# A minibinder against a NadR/Ttd14 AAA domain

The target is a NadR/Ttd14 AAA domain-containing protein from Alphaproteobacteria.

Target sequence: MIMHADNLFIITGGPGAGKTTLLEAASAAGIRVGQEAARAIIQSQTAIDGPAVHWRDKALFAELMLDRDIQTFQALSASSEAALNDRGIPDLVAYARMFPLAYDAHFRRAAELYRYNPIVFFAPPWREIFVTDAERIEGWEHAVSVYAPMRDVYAELGYRIVELPKVPVAERLAFVRDVIANA

Starting binder: MSRRKKRALEEAAEAIVRVLRDIIENSTDIPDEEREFLRQQLRELQSIYRRFRRLAAADDDSDDNAALNAVADELEQKLLDIQWEYAFYFKD

Modelled complex:
């Protein structure tokens, strides 16, 4: 049975786009924020000399990320209050496409089963290292950028992508609150 | 290999080198083992990039340079791997 959490809005996108600063501002303004799992897993695994870090066992790391994302989804969907999720299960579908895993069908199945609000906030790509605007190199922009594969996964899963404006963090937060209020 | 493609790879590689150096030198919240892993990634990237630069400088901009195409593929894959590490594991 598909689980719908219409109160949970994903914020995602490529690196270096100010997502952390926005999420900190949202939290300071009283909006619930679901944390992405990767850094917490690295810290807990390092503390016990564990194998589930991306430089030791990428597949095991991905499994722990999936389980934590499911738990965060379930915890935040337990009430109707709006929450922003720092990435989500669809990001792990993109991750699994990038790194061949022995078994990856359950990532897509989780992304189909645990449904966030259809509106997904996408932070624009970090232009200086990921995309050259002056020219397209016969498909090369996809090969050196994580932005397009992430967008493709969310679109395939039926989400509506809303790009965050390139404005100071206070204005970004106002934009996000307006979109949430009118959803 | 076209001049546009050479330029795009050069720009991407140099940008990622700068990002990795900044994280390695200035991040206070990553484990020592992760910092050393990043140092190794930087060394590998710089080695691939030097080979790319050498072959690209000698290339006549044709599509037939198999050695350049191979190292370009290697460089591209390394840049993508590092970007996925950065995208999921580091604050922005």
């Amino acid at each position: 049975m598909i689980m719908h959490a219409d109160n949970l809005f994903i914020i995602t996108g490529g690196p270096g786009a100010g997502k952390t600063t926005l999420l900190e501002a949202a939290s300071a303004a009283g909006i619930r924020v679901g944390q992405e799992a990767a850094r917490a897993i690295i810290q807990s695994q390092t503390a016990i000399d564990g194998p589930a870090v991306h430089w030791r066992d990428k597949a095991l790391f991905a499994e722990l990320m999936l389980d934590r994302d499911i738990q965060t989804f379930q915890a935040l969907s337990a009430s109707s209050e709006a929450a922003l999720n720092d990435r989500g299960i669809p990001d792990l579908v993109a991750y699994a496409r990038m790194f061949p895993l022995a078994y990856d069908a359950h990532f897509r199945r989780a992304a189909e089963l645990y449904r966030y609000n259809p509106i997904v906030f996408f932070a624009p790509p970090w232009r200086e290292i990921f995309v050259t605007d002056a020219e397209r190199i016969e498909g090369w922009e996809h090969a050196v950028s994580v932005y397009a594969p992430m967008r493709d996964v969310y679109a395939e899963l039926g989400y509506r992508i809303v790009e965050l404006p390139k404005v100071p963090v206070a204005e970004r937060l106002a934009f996000v609150r307006d979109v949430i209020a009118n959803a | 290999m076209s001049r546009r493609k050479k330029r795009a790879l050069e720009e991407a590689a140099e940008a990622i080198v700068r990002v990795l150096r900044d994280i390695i030198e200035n991040s206070t919240d990553i484990p020592d083992e992760e910092r050393e892993f990043l140092r190794q990634q930087l060394r590998e990237l710089q080695s691939i990039y030097r080979r790319f630069r050498r072959l690209a400088a000698a290339d006549d901009d044709s599509d037939d340079n198999a050695a350049l195409n191979a190292v370009a593929d290697e460089l591209e894959q390394k840049l993508l791997d590092i970007q996925w590490e950065y995208a999921f594991y580091f604050k922005d």

Every structure and outcome described here comes from computation, and no affinity has been measured.

## Helix 1 and the edge of the interface

The first step makes the change K5R in helix 1 of the binder, where the lysine has no stable contact with the target. Predicted binding is essentially unchanged. The arginine finds no lasting partner either, which probably explains why exchanging these positive side chains matters so little. The starting design is kept.

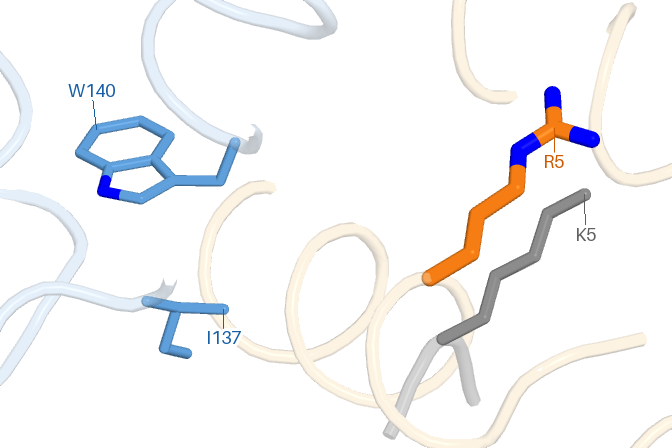
The binder change K5R near target I137 and W140, with the old side chain in gray, the new one in orange and target residues in blue. Only one of the repeated predictions is pictured each time, with dashes for its possible hydrogen bonds; only those that persist from model to model count as bonds in the text.

One turn along the binder helix, L9E replaces a leucine that only grazes target W140 and V144. Predicted affinity decreases sharply, and the change is dropped. The variant cannot be placed reliably on the target, so its contacts are unknown. A charge may be costly beside these nonpolar residues, or the leucine may support the binder's own fold.

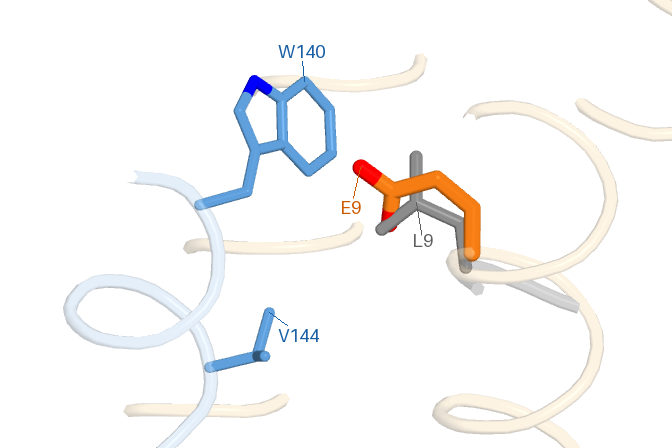
L9E overlaid on the earlier design's pose, with target W140 and V144.

## Helix 3 and its nonpolar neighbors

In binder helix 3, E76V replaces a glutamate resting against target V144. The calculation has no clear preference, so E76 stays. Valine lies against the same residue, suggesting that this contact does not need a carboxylate.

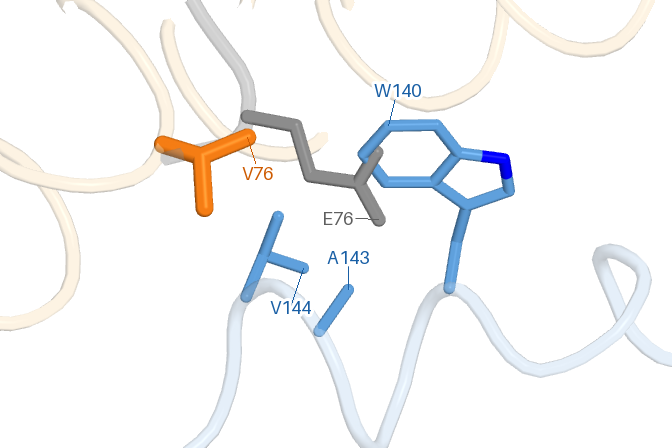
E76V beside target W140, A143 and V144.

D81E adds a methylene group to a binder aspartate that scarcely reaches target M98 and F99. Predicted binding is improved, and this becomes the best design so far. The glutamate packs against both residues, while binder Q83 gains a hydrogen bond to the backbone of target V146. Since the charge is the same, the benefit probably comes from reach.

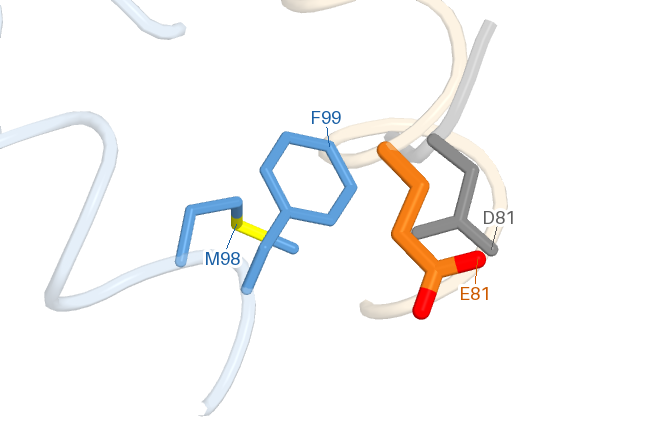
D81E with target M98 and F99.

The next step, Q83E, alters a binder glutamine that touches target F130, S145 and V146 and hydrogen-bonds to the backbone of V144 and V146. The variant underperforms in silico and is set aside. The glutamate loses those contacts and lies against target P15 instead. A likely reason is that an amide can donate hydrogen bonds to backbone carbonyls, whereas a carboxylate cannot.

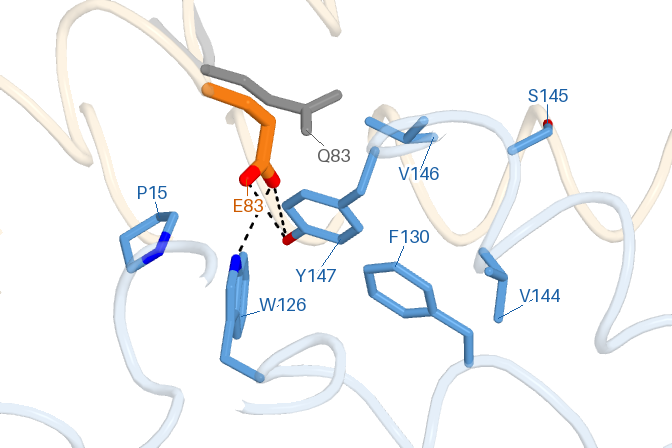
Q83E among target P15, F130, V144, S145 and V146.

L9K, P31E, E81M and A87E are then made together in the binder. Beforehand, L9 grazes target V144, P31 touches target T46, and E81 meets target M98 and F99. Binder A87 rests on target P15 and hydrogen-bonds through its backbone to target R87. The combination is disfavored by the calculation, and none of it is kept.

Binder E87 forms a salt bridge with target R87 but loses the backbone bond. Binder M81 retains only target F99, E31 still touches target T46, and K9 has no stable partner. The cost cannot be assigned to any one change, but a new salt bridge evidently does not guarantee a gain.

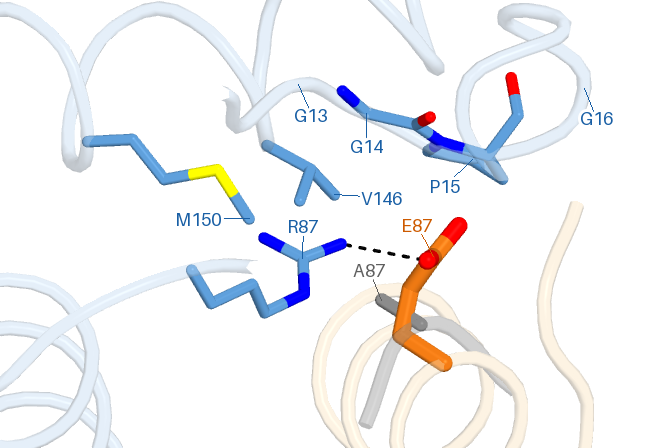
A87E with target residues including P15, R87, V146 and M150.

## Side-chain size and charge along helix 3

Y89T replaces a binder tyrosine that packs against target H54, F61 and Y95, hydrogen-bonds to Y95, and bonds through its backbone to target R39. Predicted affinity increases, and T89 joins E81 in the best design so far. Threonine keeps the backbone bond and touches target I42 and F61, while binder P31 regains contact with target I42. The ring may have been too bulky for the neighboring parts of the binder to settle well.

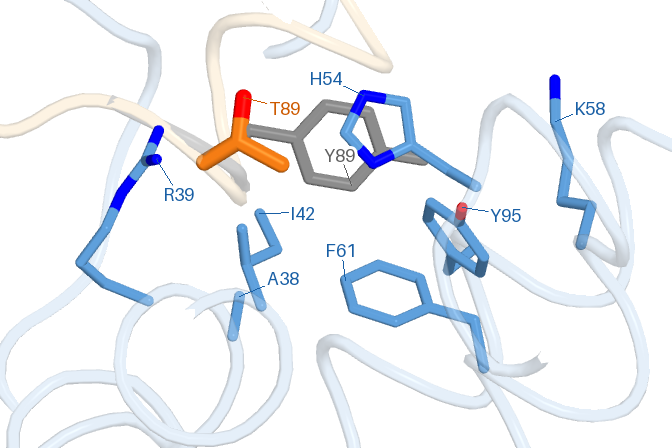
Y89T among target R39, I42, H54, F61 and Y95.

E76K reverses the charge of a binder glutamate that now hydrogen-bonds to target W140 and touches V144. The calculation favors the change, which is carried forward. Lysine packs against both residues, and binder helix 1 gains contacts with target D133, A134 and I137. Its long, positive side chain may suit the tryptophan ring and nearby acidic residues. Simply removing the negative charge seems insufficient, since valine earlier made no difference.

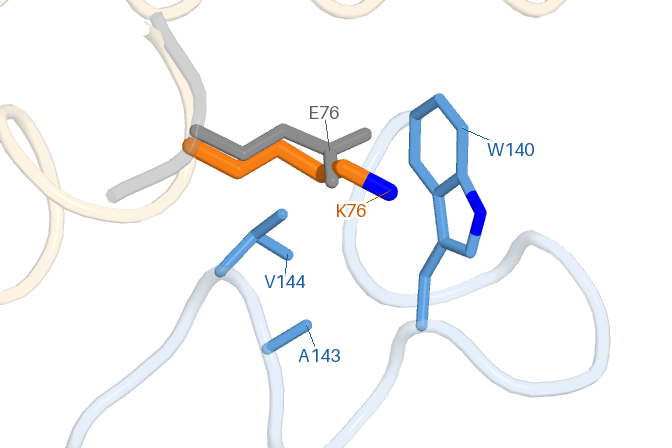
E76K beside target W140, A143 and V144.

## The aromatic contacts of helices 2 and 3

The following step combines E33H, E34D and F37V in binder helix 2 with F88M in helix 3. The original helix 2 residues all lie against target W55, with E33 forming a salt bridge to target R56, E34 another to target R39, and F37 also touching target H54. Binder F88 sits among target R87, D91, L92, Y95 and M150. Predicted binding is greatly reduced, and the set is discarded.

The binder shifts on the target, the altered helix 2 residues lose steady contact, and M88 touches only target R87. Losing the hold around target W55 is a plausible cause, although its effect cannot be separated from that of F88M.

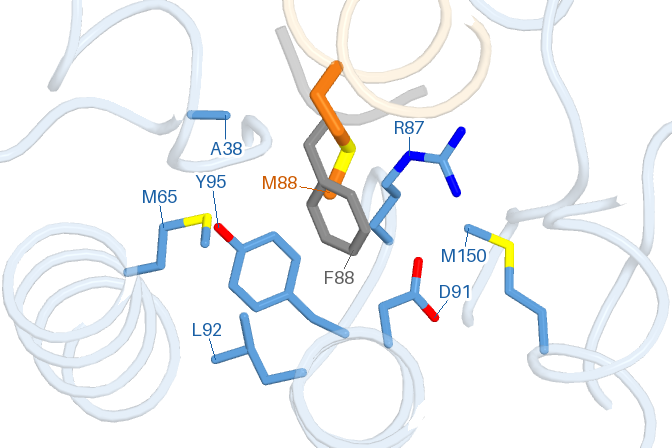
F88M with target residues including R87, D91, L92, Y95 and M150.

Y86N exchanges a binder tyrosine lying against target P15 and F130 for a small amide. Predicted affinity decreases, so Y86 remains. The asparagine merely brushes target H54, and binder A8 loses contact with target D133 and A134. Proline and phenylalanine offer good surfaces for an aromatic ring, and a short polar side chain probably cannot cover them.

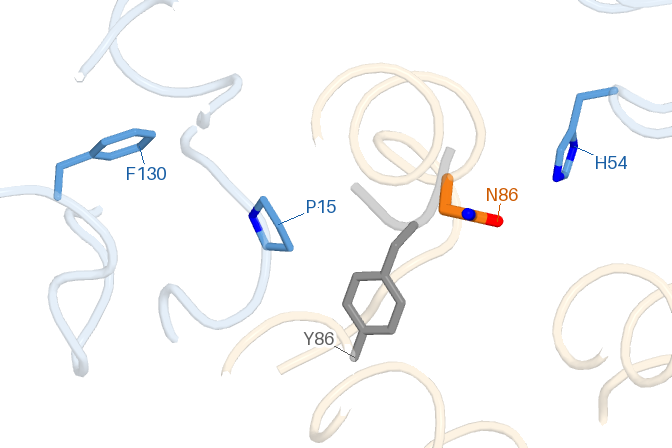
Y86N with target P15, H54 and F130.

## The C-terminal tail and the face of helix 3

K76V, E81K, W84M and D92N enter the binder in one step. K76 touches target W140 and V144, E81 touches target M98 and F99, and W84 occupies a hydrophobic patch that includes target A94, Y95, M98, F99, V146 and M150. Binder D92 hydrogen-bonds to the backbone of target G16, A17, K19 and T20. This variant outperforms the best design so far in silico, and all four changes are kept.

Binder N92 makes backbone-to-backbone hydrogen bonds with target A17, G18 and K19, along with bonds to K19, T20 and R87. Binder M84 covers most of the tryptophan's patch, K81 keeps the glutamate's partners, and V76 retains target W140. The rearranged tail or the flexible methionine may fit better, but this step isolates neither.

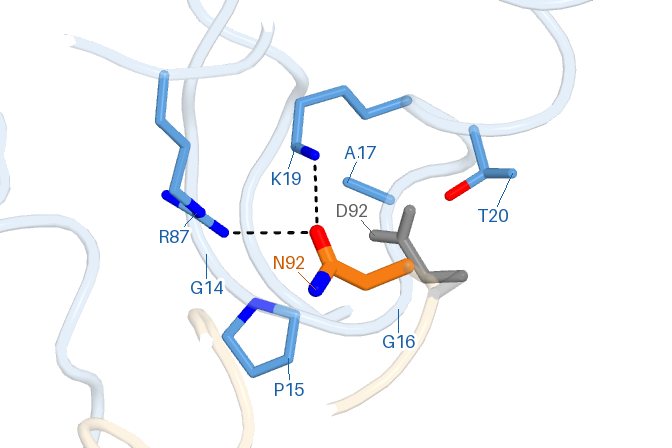
D92N beside target residues including P15, G16, A17, K19, T20 and R87.

F88I replaces a binder ring now surrounded by target E36, M65, R87, D91, L92 and Y95. Predicted binding is about the same, and F88 is retained. Isoleucine touches only target M65 and Y95, so the contacts alone do not explain the tolerance. A branched hydrophobic group may supply the packing that matters most.

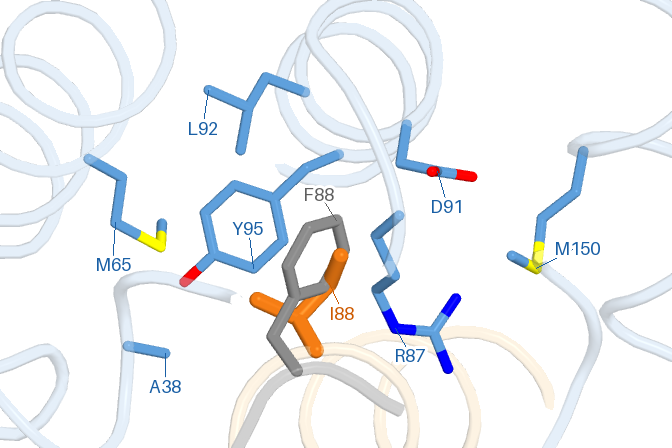
F88I among target M65, R87, D91, L92 and Y95.

K81E restores glutamate where the binder lysine lies against target M98 and F99. The calculation favors neither version, and K81 stays. Glutamate makes the same contacts, so E81K probably contributed little to the earlier combined gain. Together with the result for D81E, this suggests that length matters more than charge here.

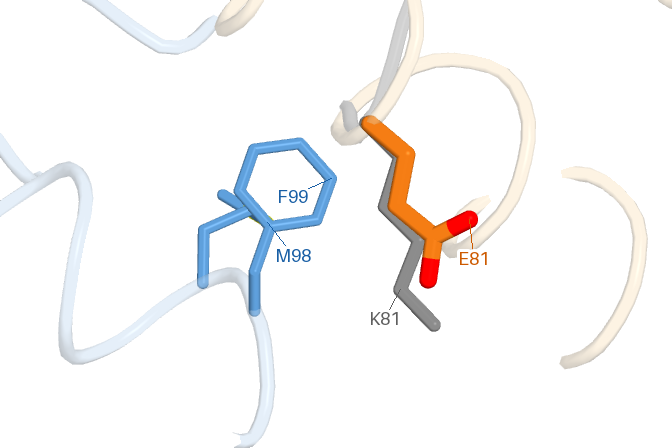
K81E with target M98 and F99.

## The flanks near target I42 and W140

I30D, P31Q, F37V and V76W are tried together. In the binder loop, I30 grazes target R39 and P31 rests on target I42 and T46. Binder F37 meets target H54 and W55, and V76 meets target W140. The variant is strongly disfavored by the calculation and is not kept.

Neither new loop residue holds a stable contact, and binder V37 retains only target W55. Binder W76 packs against target A143 and V144 and hydrogen-bonds to the A143 backbone. Lost nonpolar packing in the loop and helix 2 may be responsible, though the bulky tryptophan could also contribute.

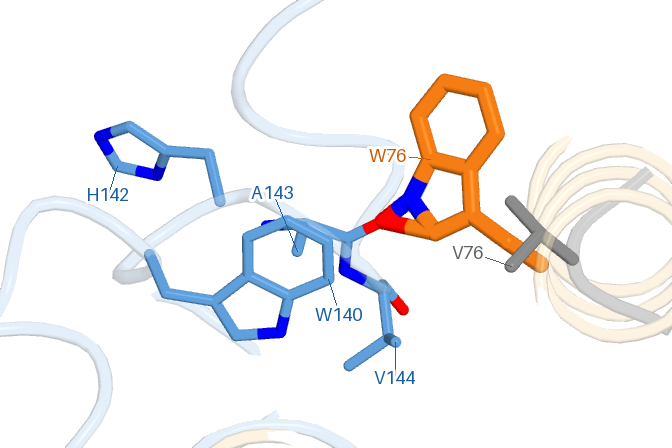
V76W beside target W140, H142, A143 and V144.

K5G removes a binder side chain that by now rests against target W140. Predicted affinity holds roughly level, and K5 stays. Glycine only skims target E138, W140 and E141, but binder M1, S2 and A8 pick up contacts with that patch, which may compensate.

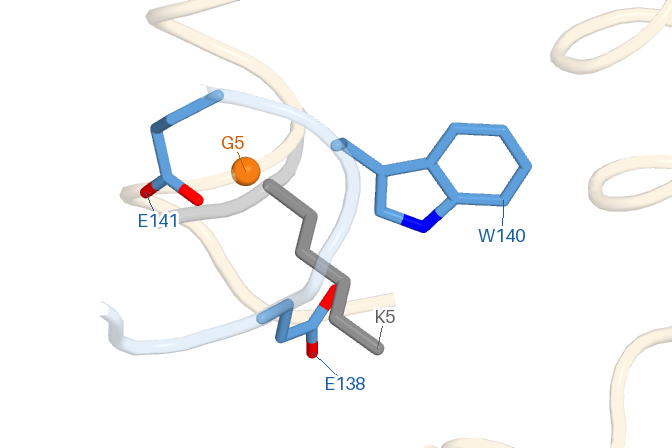
K5G near target E138, W140 and E141.

T89W puts a large ring in place of the binder threonine, which touches target I42 and bonds through its backbone to target R39. The variant underperforms by a wide margin in silico, so T89 is kept. Tryptophan preserves those contacts and adds target H54 and F61, but binder E85 loses target Y95 and binder N92 loses its backbone bond to target A17. Crowding that displaces neighboring residues is a likely explanation, consistent with the earlier preference for threonine over tyrosine.

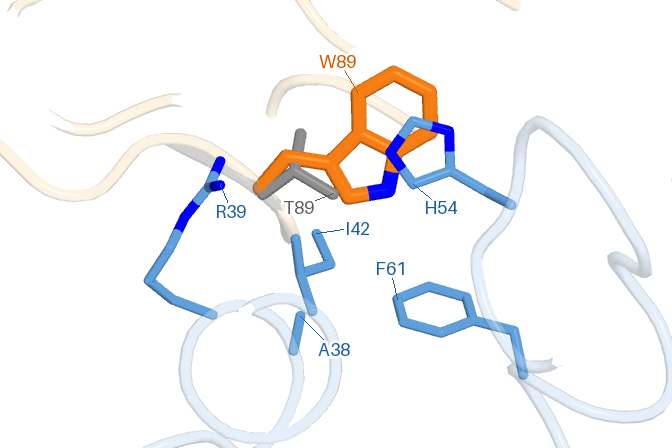
T89W among target A38, R39, I42, H54 and F61.

## What the target wants from a binder

The best design overall carries E76V, D81K, W84M, Y89T and D92N relative to the start. Its predicted binding is greatly improved, and its interface is modelled with confidence.

Final binder: MSRRKKRALEEAAEAIVRVLRDIIENSTDIPDEEREFLRQQLRELQSIYRRFRRLAAADDDSDDNAALNAVADELVQKLLKIQMEYAFTFKN

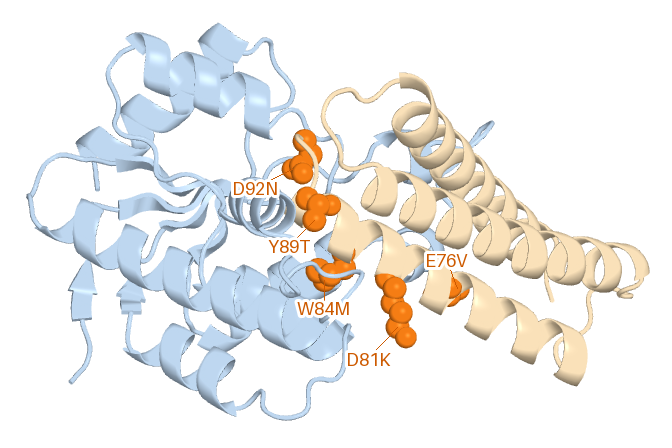
The final complex, with the target in pale blue, the binder in pale orange and side chains that differ from the start as orange spheres.

The predictions favor a binder whose helix 3 carries most of the interface. Position 81 benefits from a side chain long enough to reach target M98 and F99, with either charge accepted. Glutamine is preferred to glutamate at 83, probably as a donor to the target backbone, and tyrosine to asparagine at 86, beside target P15. Positions 84 and 88 hold hydrophobic residues that apparently need not be aromatic, while 89 favors compact threonine. In the best design, binder N92 lies along the target backbone from A17 to K19, although its separate contribution is untested.

On one flank, the favored designs keep binder P31 against target I42 and T46, binder F37 against target H54 and W55, and binder E33 and E34 paired with target R56 and R39. The evidence for these comes only from combined changes. On the other flank, binder position 5 is tolerant, and 76 accommodates lysine or valine.

The calculations argue against a negative charge at binder position 9 or 83, a small polar residue at 86 and a large ring at 89. Added bulk appears to help only where there is room for it, and a side chain that gains contacts can still lower predicted affinity when its neighbors lose theirs.